Q: The target is an HMA domain-containing protein from grasses (Poaceae), possibly just one domain of it: MPTIIVSVDLECGRCRAKIQKVLNRIQEKGEFCIDDIDFDEKNNKVKVTGPFDPDKLADKLCCKACKIIKQIEIVEPRRPSPRRSPRRRSRPRHRRRRRRSRPAAAGYS

The starting nanobody, numbered sequentially along its chain, is: EVQLVESGGGLVQAGGSLRLSCVASGINVRLTRIAWYRQPPGNERDWVATILMPQKELADSVKGRFTVSRDNAKNTLYLQMNSLEPEDTATYYCWDEFNKIWGQGTLVTVSS

The predicted pose of the binder on its target:
Amino acid sequence: MPTIIVSVDLECGRCRAKIQKVLNRIQEKGEFCIDDIDFDEKNNKVKVTGPFDPDKLADKLCCKACKIIKQIEIVEPRRPSPRRSPRRRSRPRHRRRRRRSRPAAAGYS
Amino acid sequence: EVQLVESGGGLVQAGGSLRLSCVASGINVRLTRIAWYRQPPGNERDWVATILMPQKELADSVKGRFTVSRDNAKNTLYLQMNSLEPEDTATYYCWDEFNKIWGQGTLVTVSS
Repeated sequence: MPTIIVSVDLECGRCRAKIQKVLNRIQEKGEFCIDDIDFDEKNNKVKVTGPFDPDKLADKLCCKACKIIKQIEIVEPRRPSPRRSPRRRSRPRHRRRRRRSRPAAAGYS
Repeated sequence: EVQLVESGGGLVQAGGSLRLSCVASGINVRLTRIAWYRQPPGNERDWVATILMPQKELADSVKGRFTVSRDNAKNTLYLQMNSLEPEDTATYYCWDEFNKIWGQGTLVTVSS
């Protein structure tokens, strides 16, 4: 399934509220089928995954929130990022499990 | 490495037209918020236009005279400038806000 990664300054309260509101409205209208939305505050990214057309969802996001979006990355199965740099091993804290667990107390809406 | 290279500047008479290009490398020009700025001689850089995906925005001072567009296959942005006035004389720059990269600029001189 495609993923859109949206770069937004999530430390800016207005920007965070705006992108959350836009995503909530998109989900309510049901025009796009979204399986997961992950706010990665540390990296200022919002990751949206689902069986949607990523170009059309990116267009919709830009239509509603263009002034706060700095960049969009579209990740599709057939073009993985070739960042061959070894990103890796430096964080051996049992990681790589994937699910970015967000603290329940972070119920920002 | 992200790089922006502007071109197309030159000398033009008032009322004339000019098209500037900004060739990008290291980014996808369709998916990155990129802006045109201009710096008149002896002044600060002023915002002119921004483009991201299909969304475009232009400064009030150039609305109706300038348009912004891009060619995704060439990874290039354009600034079409029509009805040029002497006050449009400036060095024009592309700005990648996410990566914080300026281009080198291209000089536009509008003579009366």

A: All structures and binding outcomes here are computed, and no experiment backs them.

Q: Does the Q55M variant weaken or strengthen the predicted association with the target?

A: It weakens it greatly. In the starting design, Q55 in CDR2 lies against the target's C62, C63 and C66. Methionine gives up the polar amide, and no reliable binding pose emerges. The old contacts don't explain so large a loss.

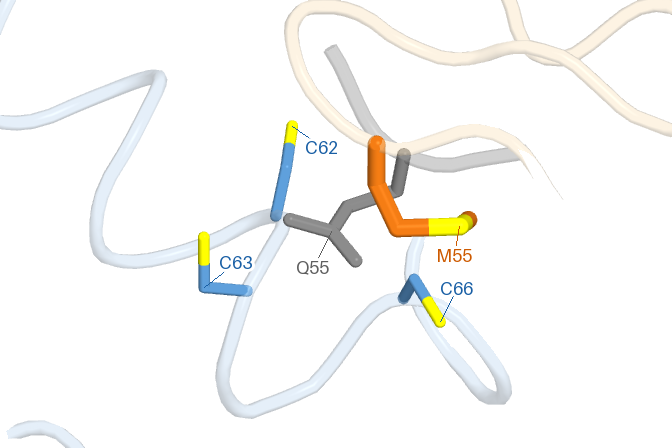
Q55M beside target C62, C63 and C66, with the old side chain gray, the new one orange and target residues blue. These views use one predicted model apiece and draw its polar contacts as dashes; the text counts only contacts that most of the models share.

Q: Is the variant with L52Y and F98Y expected to bind worse?

A: Yes, far worse. L52 in CDR2 rests on the target's C62, C66 and I69, and F98 in CDR3 on its S7, K70 and Q71. With both enlarged to tyrosine, the binder finds no convincing placement. This variant alone can't apportion the blame.

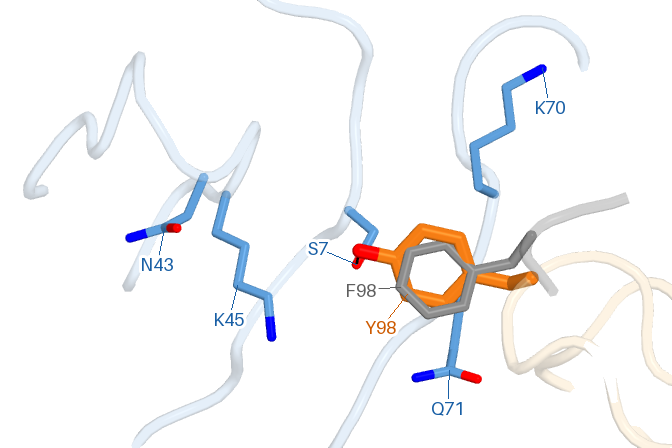
F98Y near target S7, K70 and Q71.

Q: Does R30V make the binder stick better in the prediction?

A: No, much worse. R30 in CDR1 forms a salt bridge with the target's D55. Short, uncharged valine cannot, which may be why the pose becomes uncertain.

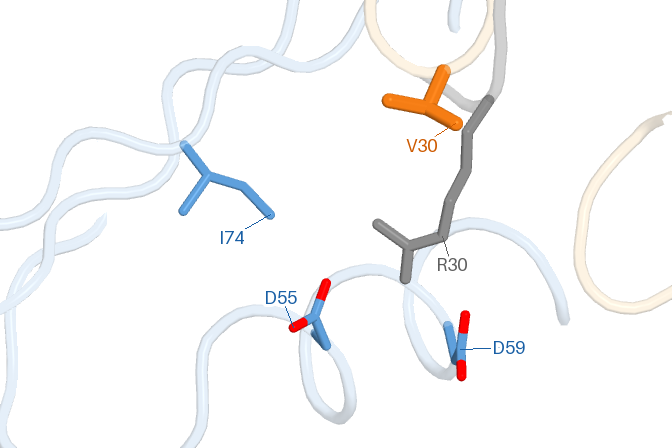
R30V, laid onto the earlier pose, with target D55, D59 and I74.

Q: Any predicted binding penalty from E97Q?

A: Yes, a penalty. E97 in CDR3 only grazes the target's K70. Glutamine settles against it, but removes a negative charge near that lysine. Elsewhere, binder R33 gains packing on target C66, while binder E57 loses its salt bridge to target K67. Poorer charge pairing may be the cost.

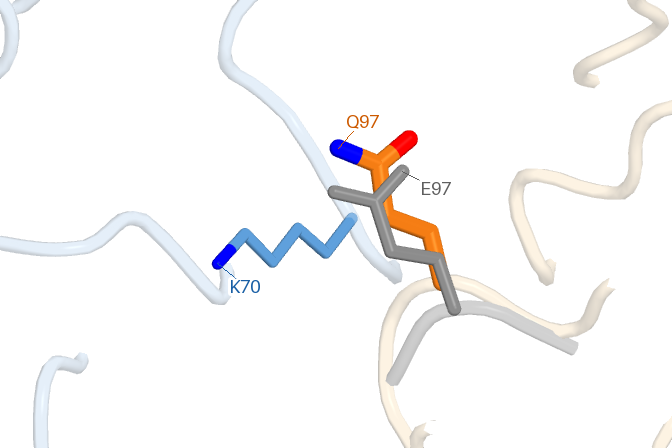
E97Q beside target K70.

Q: Does L52Y alone bring stronger predicted binding than the parent, meaning the best design so far?

A: No, binding weakens sharply, leaving no dependable pose. Leucine's spot against target C62, C66 and I69 probably cannot take a large ring with a hydroxyl. This replacement could account for the earlier double variant's result, so F98Y remains unjudged.

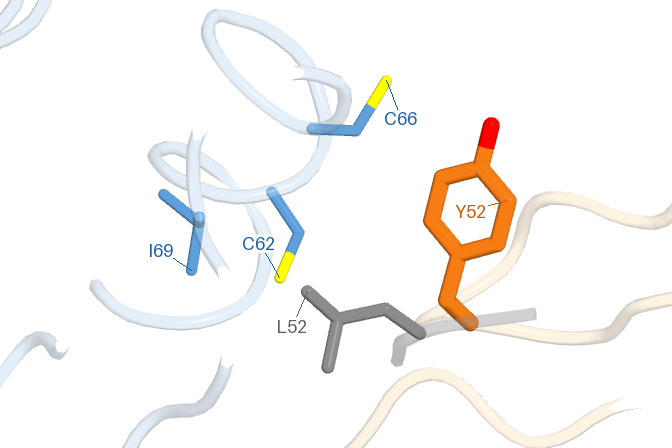
L52Y with target C62, C66 and I69.

Q: Does L31N weaken or strengthen the modelled association?

A: It weakens it greatly. L31 in CDR1 makes a backbone hydrogen bond with target I72 and packs against I72 and I74. With asparagine there is no trustworthy pose, presumably because a small polar side chain covers those isoleucines poorly.

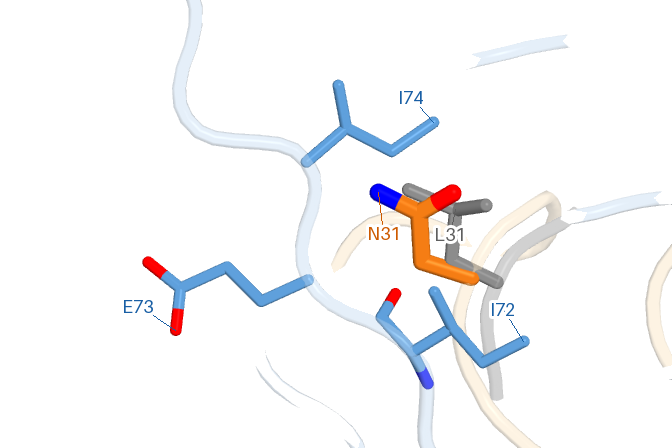
L31N near target I72, E73 and I74.

Q: Is M53Y predicted to bind worse?

A: Yes, far worse, with no clear binding mode. M53 in CDR2 lies along the target's helix at A58, D59 and C62. Flexible methionine can follow that surface, whereas a rigid ring probably cannot.

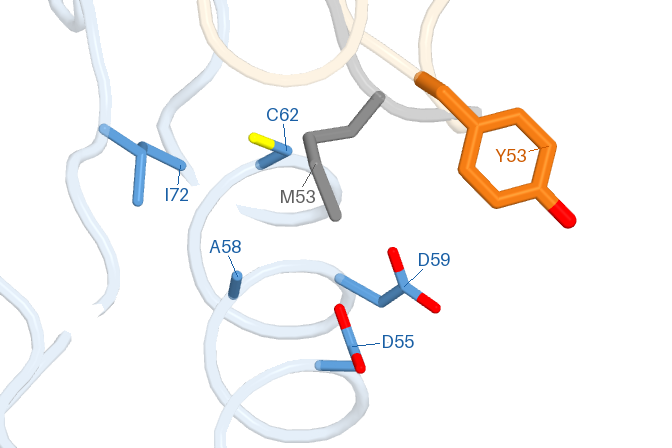
M53Y, laid onto the earlier pose, with target A58, D59 and C62.

Q: Should R33I make the binder stick better?

A: No, predicted binding is much worse, and the pose is unresolved. R33 in CDR1 hydrogen-bonds to the backbone of target C66, lies against K67 and K70, and pairs its own backbone with K70's. Isoleucine lacks both arginine's reach and its hydrogen-bonding tip, a likely cause.

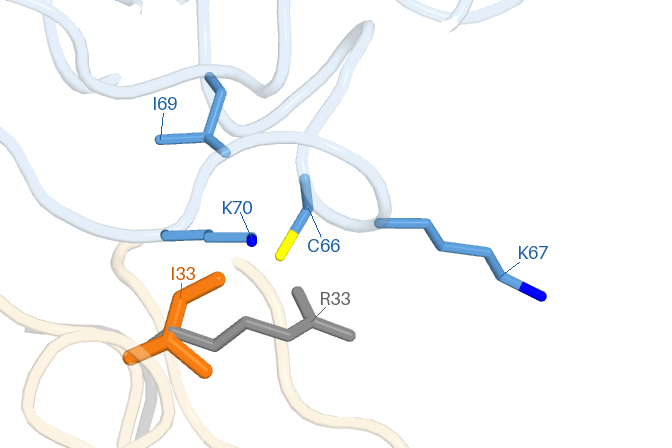
R33I, laid onto the earlier pose, with target C66, K67 and K70.

Q: Any computed penalty from L31R?

A: Yes, there is one. Arginine keeps the backbone bond and packing with target I72, leaves I74, and adds salt bridges to D55 and D59 plus a hydrogen bond to D55's backbone. Binder P54 and E97 gain some packing, but binder M53 loses its hold on target A58, D59 and C62. The new charge pairs apparently don't repay the lost packing.

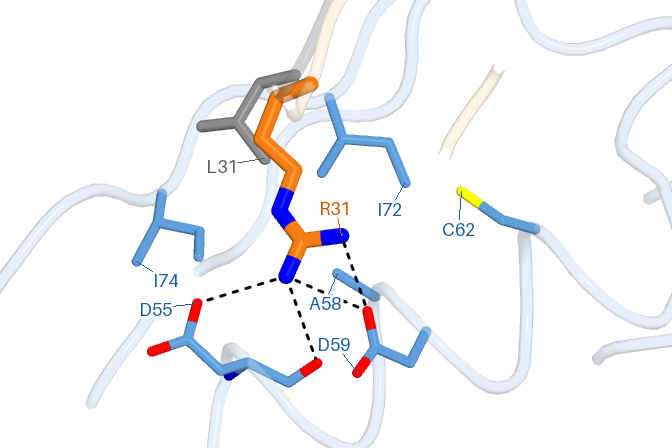
L31R among target D55, D59, I72 and I74.

Q: Does E97D bring stronger predicted binding than the parent?

A: Yes, much stronger, and it becomes the parent. Where glutamate skimmed target K70, aspartate packs against it and forms a salt bridge. The shorter side chain seems to position the charge better, outweighing the loss of binder L31's contact with target I74 and binder L52's with target C66.

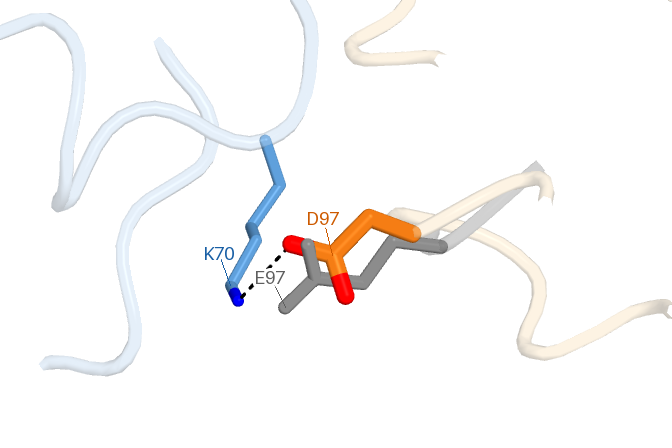
E97D beside target K70.

Q: Do Q55M and F98H together weaken or strengthen the predicted association?

A: They weaken it. M55 touches target C62, C63 and C66, as glutamine did. H98 still packs on target K70 and Q71, and hydrogen-bonds to S7 and Q71, but no longer packs on S7. Binder R30 adds a salt bridge to target D59. The extra polar contacts yield no net benefit, and neither replacement can be singled out.

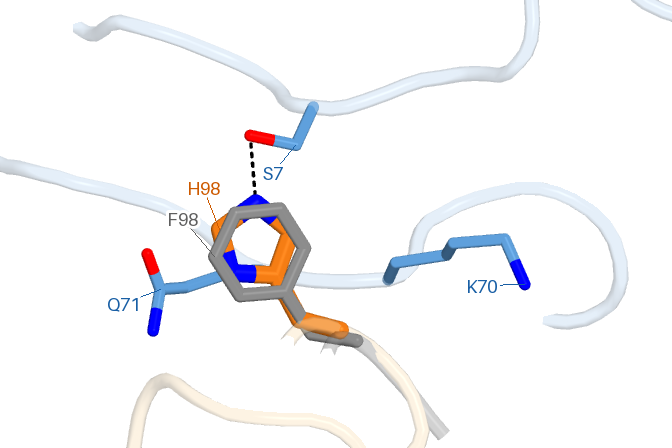
F98H with target S7, K70 and Q71.

Q: Is the variant with P54D and Q55M expected to bind worse?

A: No, better, and both replacements carry forward. P54 in CDR2 rested on target D59. Aspartate puts a like charge near D59, normally unfavorable, while M55's contact narrows to target C66. Removing proline frees a backbone NH, and D54 does show a backbone hydrogen bond to D59 in this new parent. That might help, but credit belongs to the pair, especially as Q55M alone fared badly in the starting design.

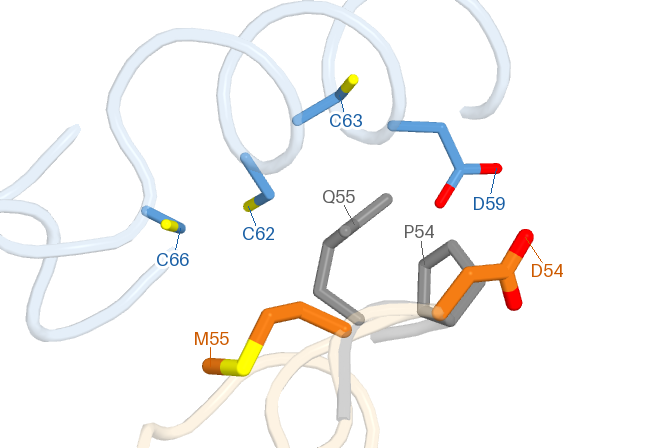
P54D and Q55M with target D59, C62, C63 and C66.

Q: Do R30D and T32Q make the modelled binder stick better?

A: No, far worse. Aspartate at 30 loses the salt bridge to target D55 and makes no lasting contact. T32 in CDR1 hydrogen-bonded to target Q71, whereas glutamine merely leans on it. Either loss could matter, though reversing the charge near an acidic patch fits the earlier R30V result.

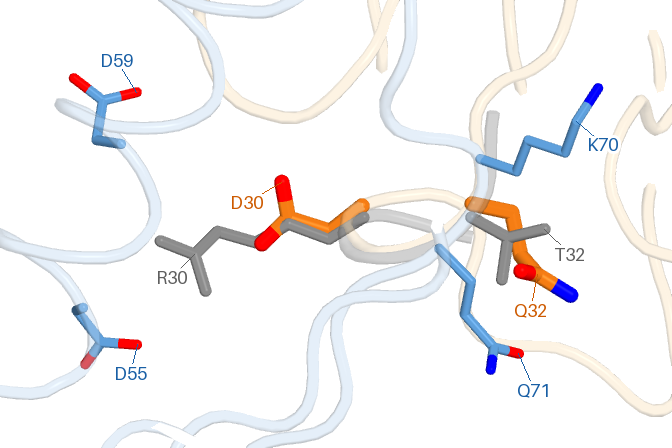
R30D and T32Q with target D55, D59, K70 and Q71.

Q: Any predicted penalty from V29A?

A: None; it's a bonus, and this becomes the parent. Neither valine nor alanine at this CDR1 position holds a steady contact with the target, so contacts don't explain the gain. The smaller residue might help the loop settle.

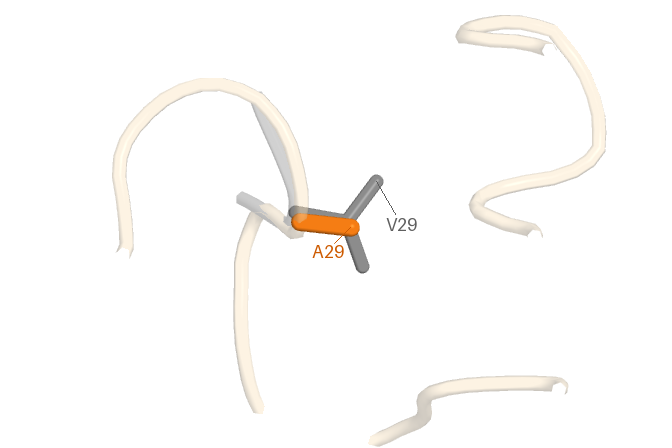
V29A, with no target residue close enough to draw.

Q: Does F98W bring stronger computed binding than the parent?

A: No, binding weakens. Tryptophan keeps phenylalanine's contacts with target S7, K70 and Q71 and reaches N44, while binder L31 regains target I74. However, binder D54 loses its backbone hydrogen bond and packing with target D59. The larger ring may nudge the binder at CDR2's expense.

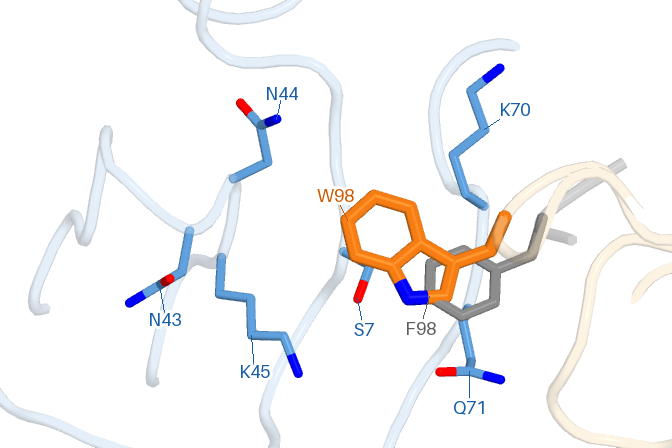
F98W with target S7, N44, K70 and Q71.

Q: Does R33Y weaken or strengthen the predicted association?

A: It weakens it greatly, and the binder shifts position. Tyrosine retains the backbone pairing and packing with target K70, but loses the hydrogen bond to C66 and the contact with K67. As with isoleucine, the missing long, polar side chain seems to matter.

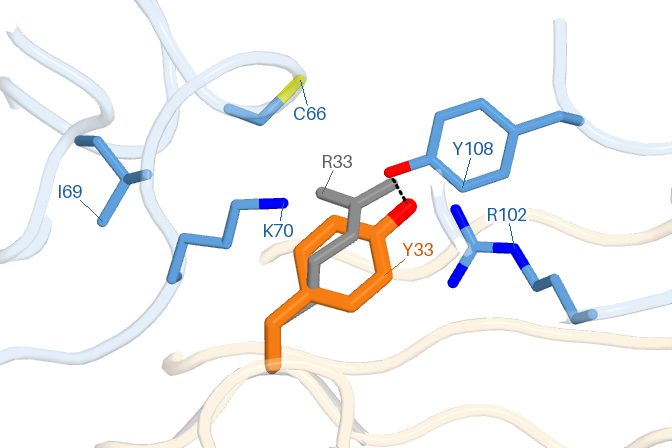
R33Y with target C66, I69 and K70, the old binder laid onto the new pose.

Q: Is D97Y expected to bind worse?

A: No, about equally, so the parent stays. The salt bridge to target K70 disappears and the pose moves, with tyrosine just brushing K70, A106 and G107. Binder D54 lets go of target D59, but binder M55 gains target C63, and binder K100 no longer sits near the like charge of K70. These changes may offset one another.

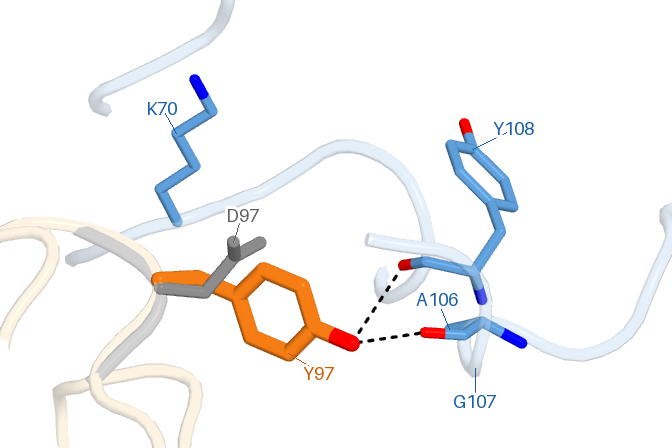
D97Y with target K70, A106 and G107, the old binder laid onto the new pose.

Q: Does L52P make the binder stick better in the prediction?

A: No, much worse. Leucine packs on target C62 and I69, while proline only grazes C66. Binder M53 loses target A58 and D59, and binder D54 its backbone bond to D59, though binder R30 gains a salt bridge there. Proline probably distorts CDR2 as well as removing packing.

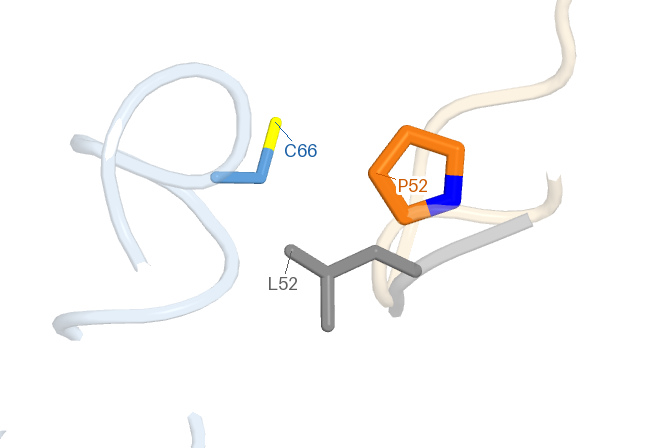
L52P with target C66, the old binder laid onto the new pose.

Q: Which design is best overall?

A: The one carrying V29A, P54D, Q55M and E97D. It is predicted to bind far better than the start, with a confidently modelled interface: EVQLVESGGGLVQAGGSLRLSCVASGINARLTRIAWYRQPPGNERDWVATILMDMKELADSVKGRFTVSRDNAKNTLYLQMNSLEPEDTATYYCWDDFNKIWGQGTLVTVSS

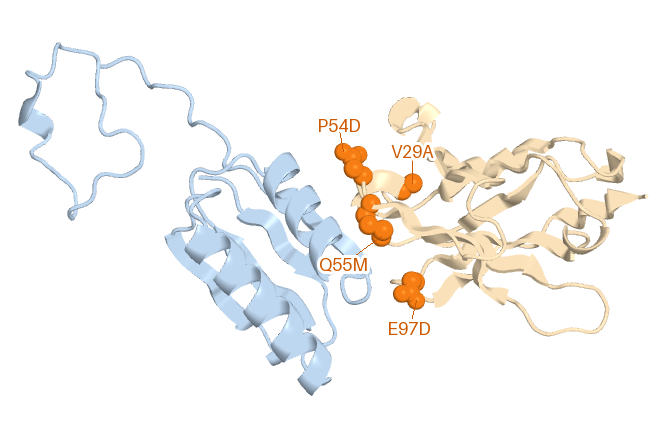
The final complex, target pale blue and binder pale orange, with side chains that differ from the start as orange spheres.

Q: What does this target want from a binder?

A: The predictions favor backbone pairing from binder L31 and R33 to the target strand at I72 and K70, with leucine covering I72 and arginine reaching the backbone of C66. Binder T32 adds a hydrogen bond to target Q71.

They favor hydrophobic side chains of moderate size: binder L52 against target C62 and I69, M53 along the helix, and F98 over target S7, K70 and Q71. Around these, charges pair binder R30 with target D55, E57 with K67, and D97 with K70. Aspartate beats glutamate at 97, although tyrosine matches it in a shifted pose. Alanine is preferred to valine at 29, and D54 and M55 are supported only as a pair.

The predictions argue against tyrosine at 52 or 53, proline at 52, tryptophan at 98, asparagine or arginine at 31, and giving up arginine at 30 or 33. Added contacts are no guarantee of improvement when they come at the cost of CDR2's fit against the helix.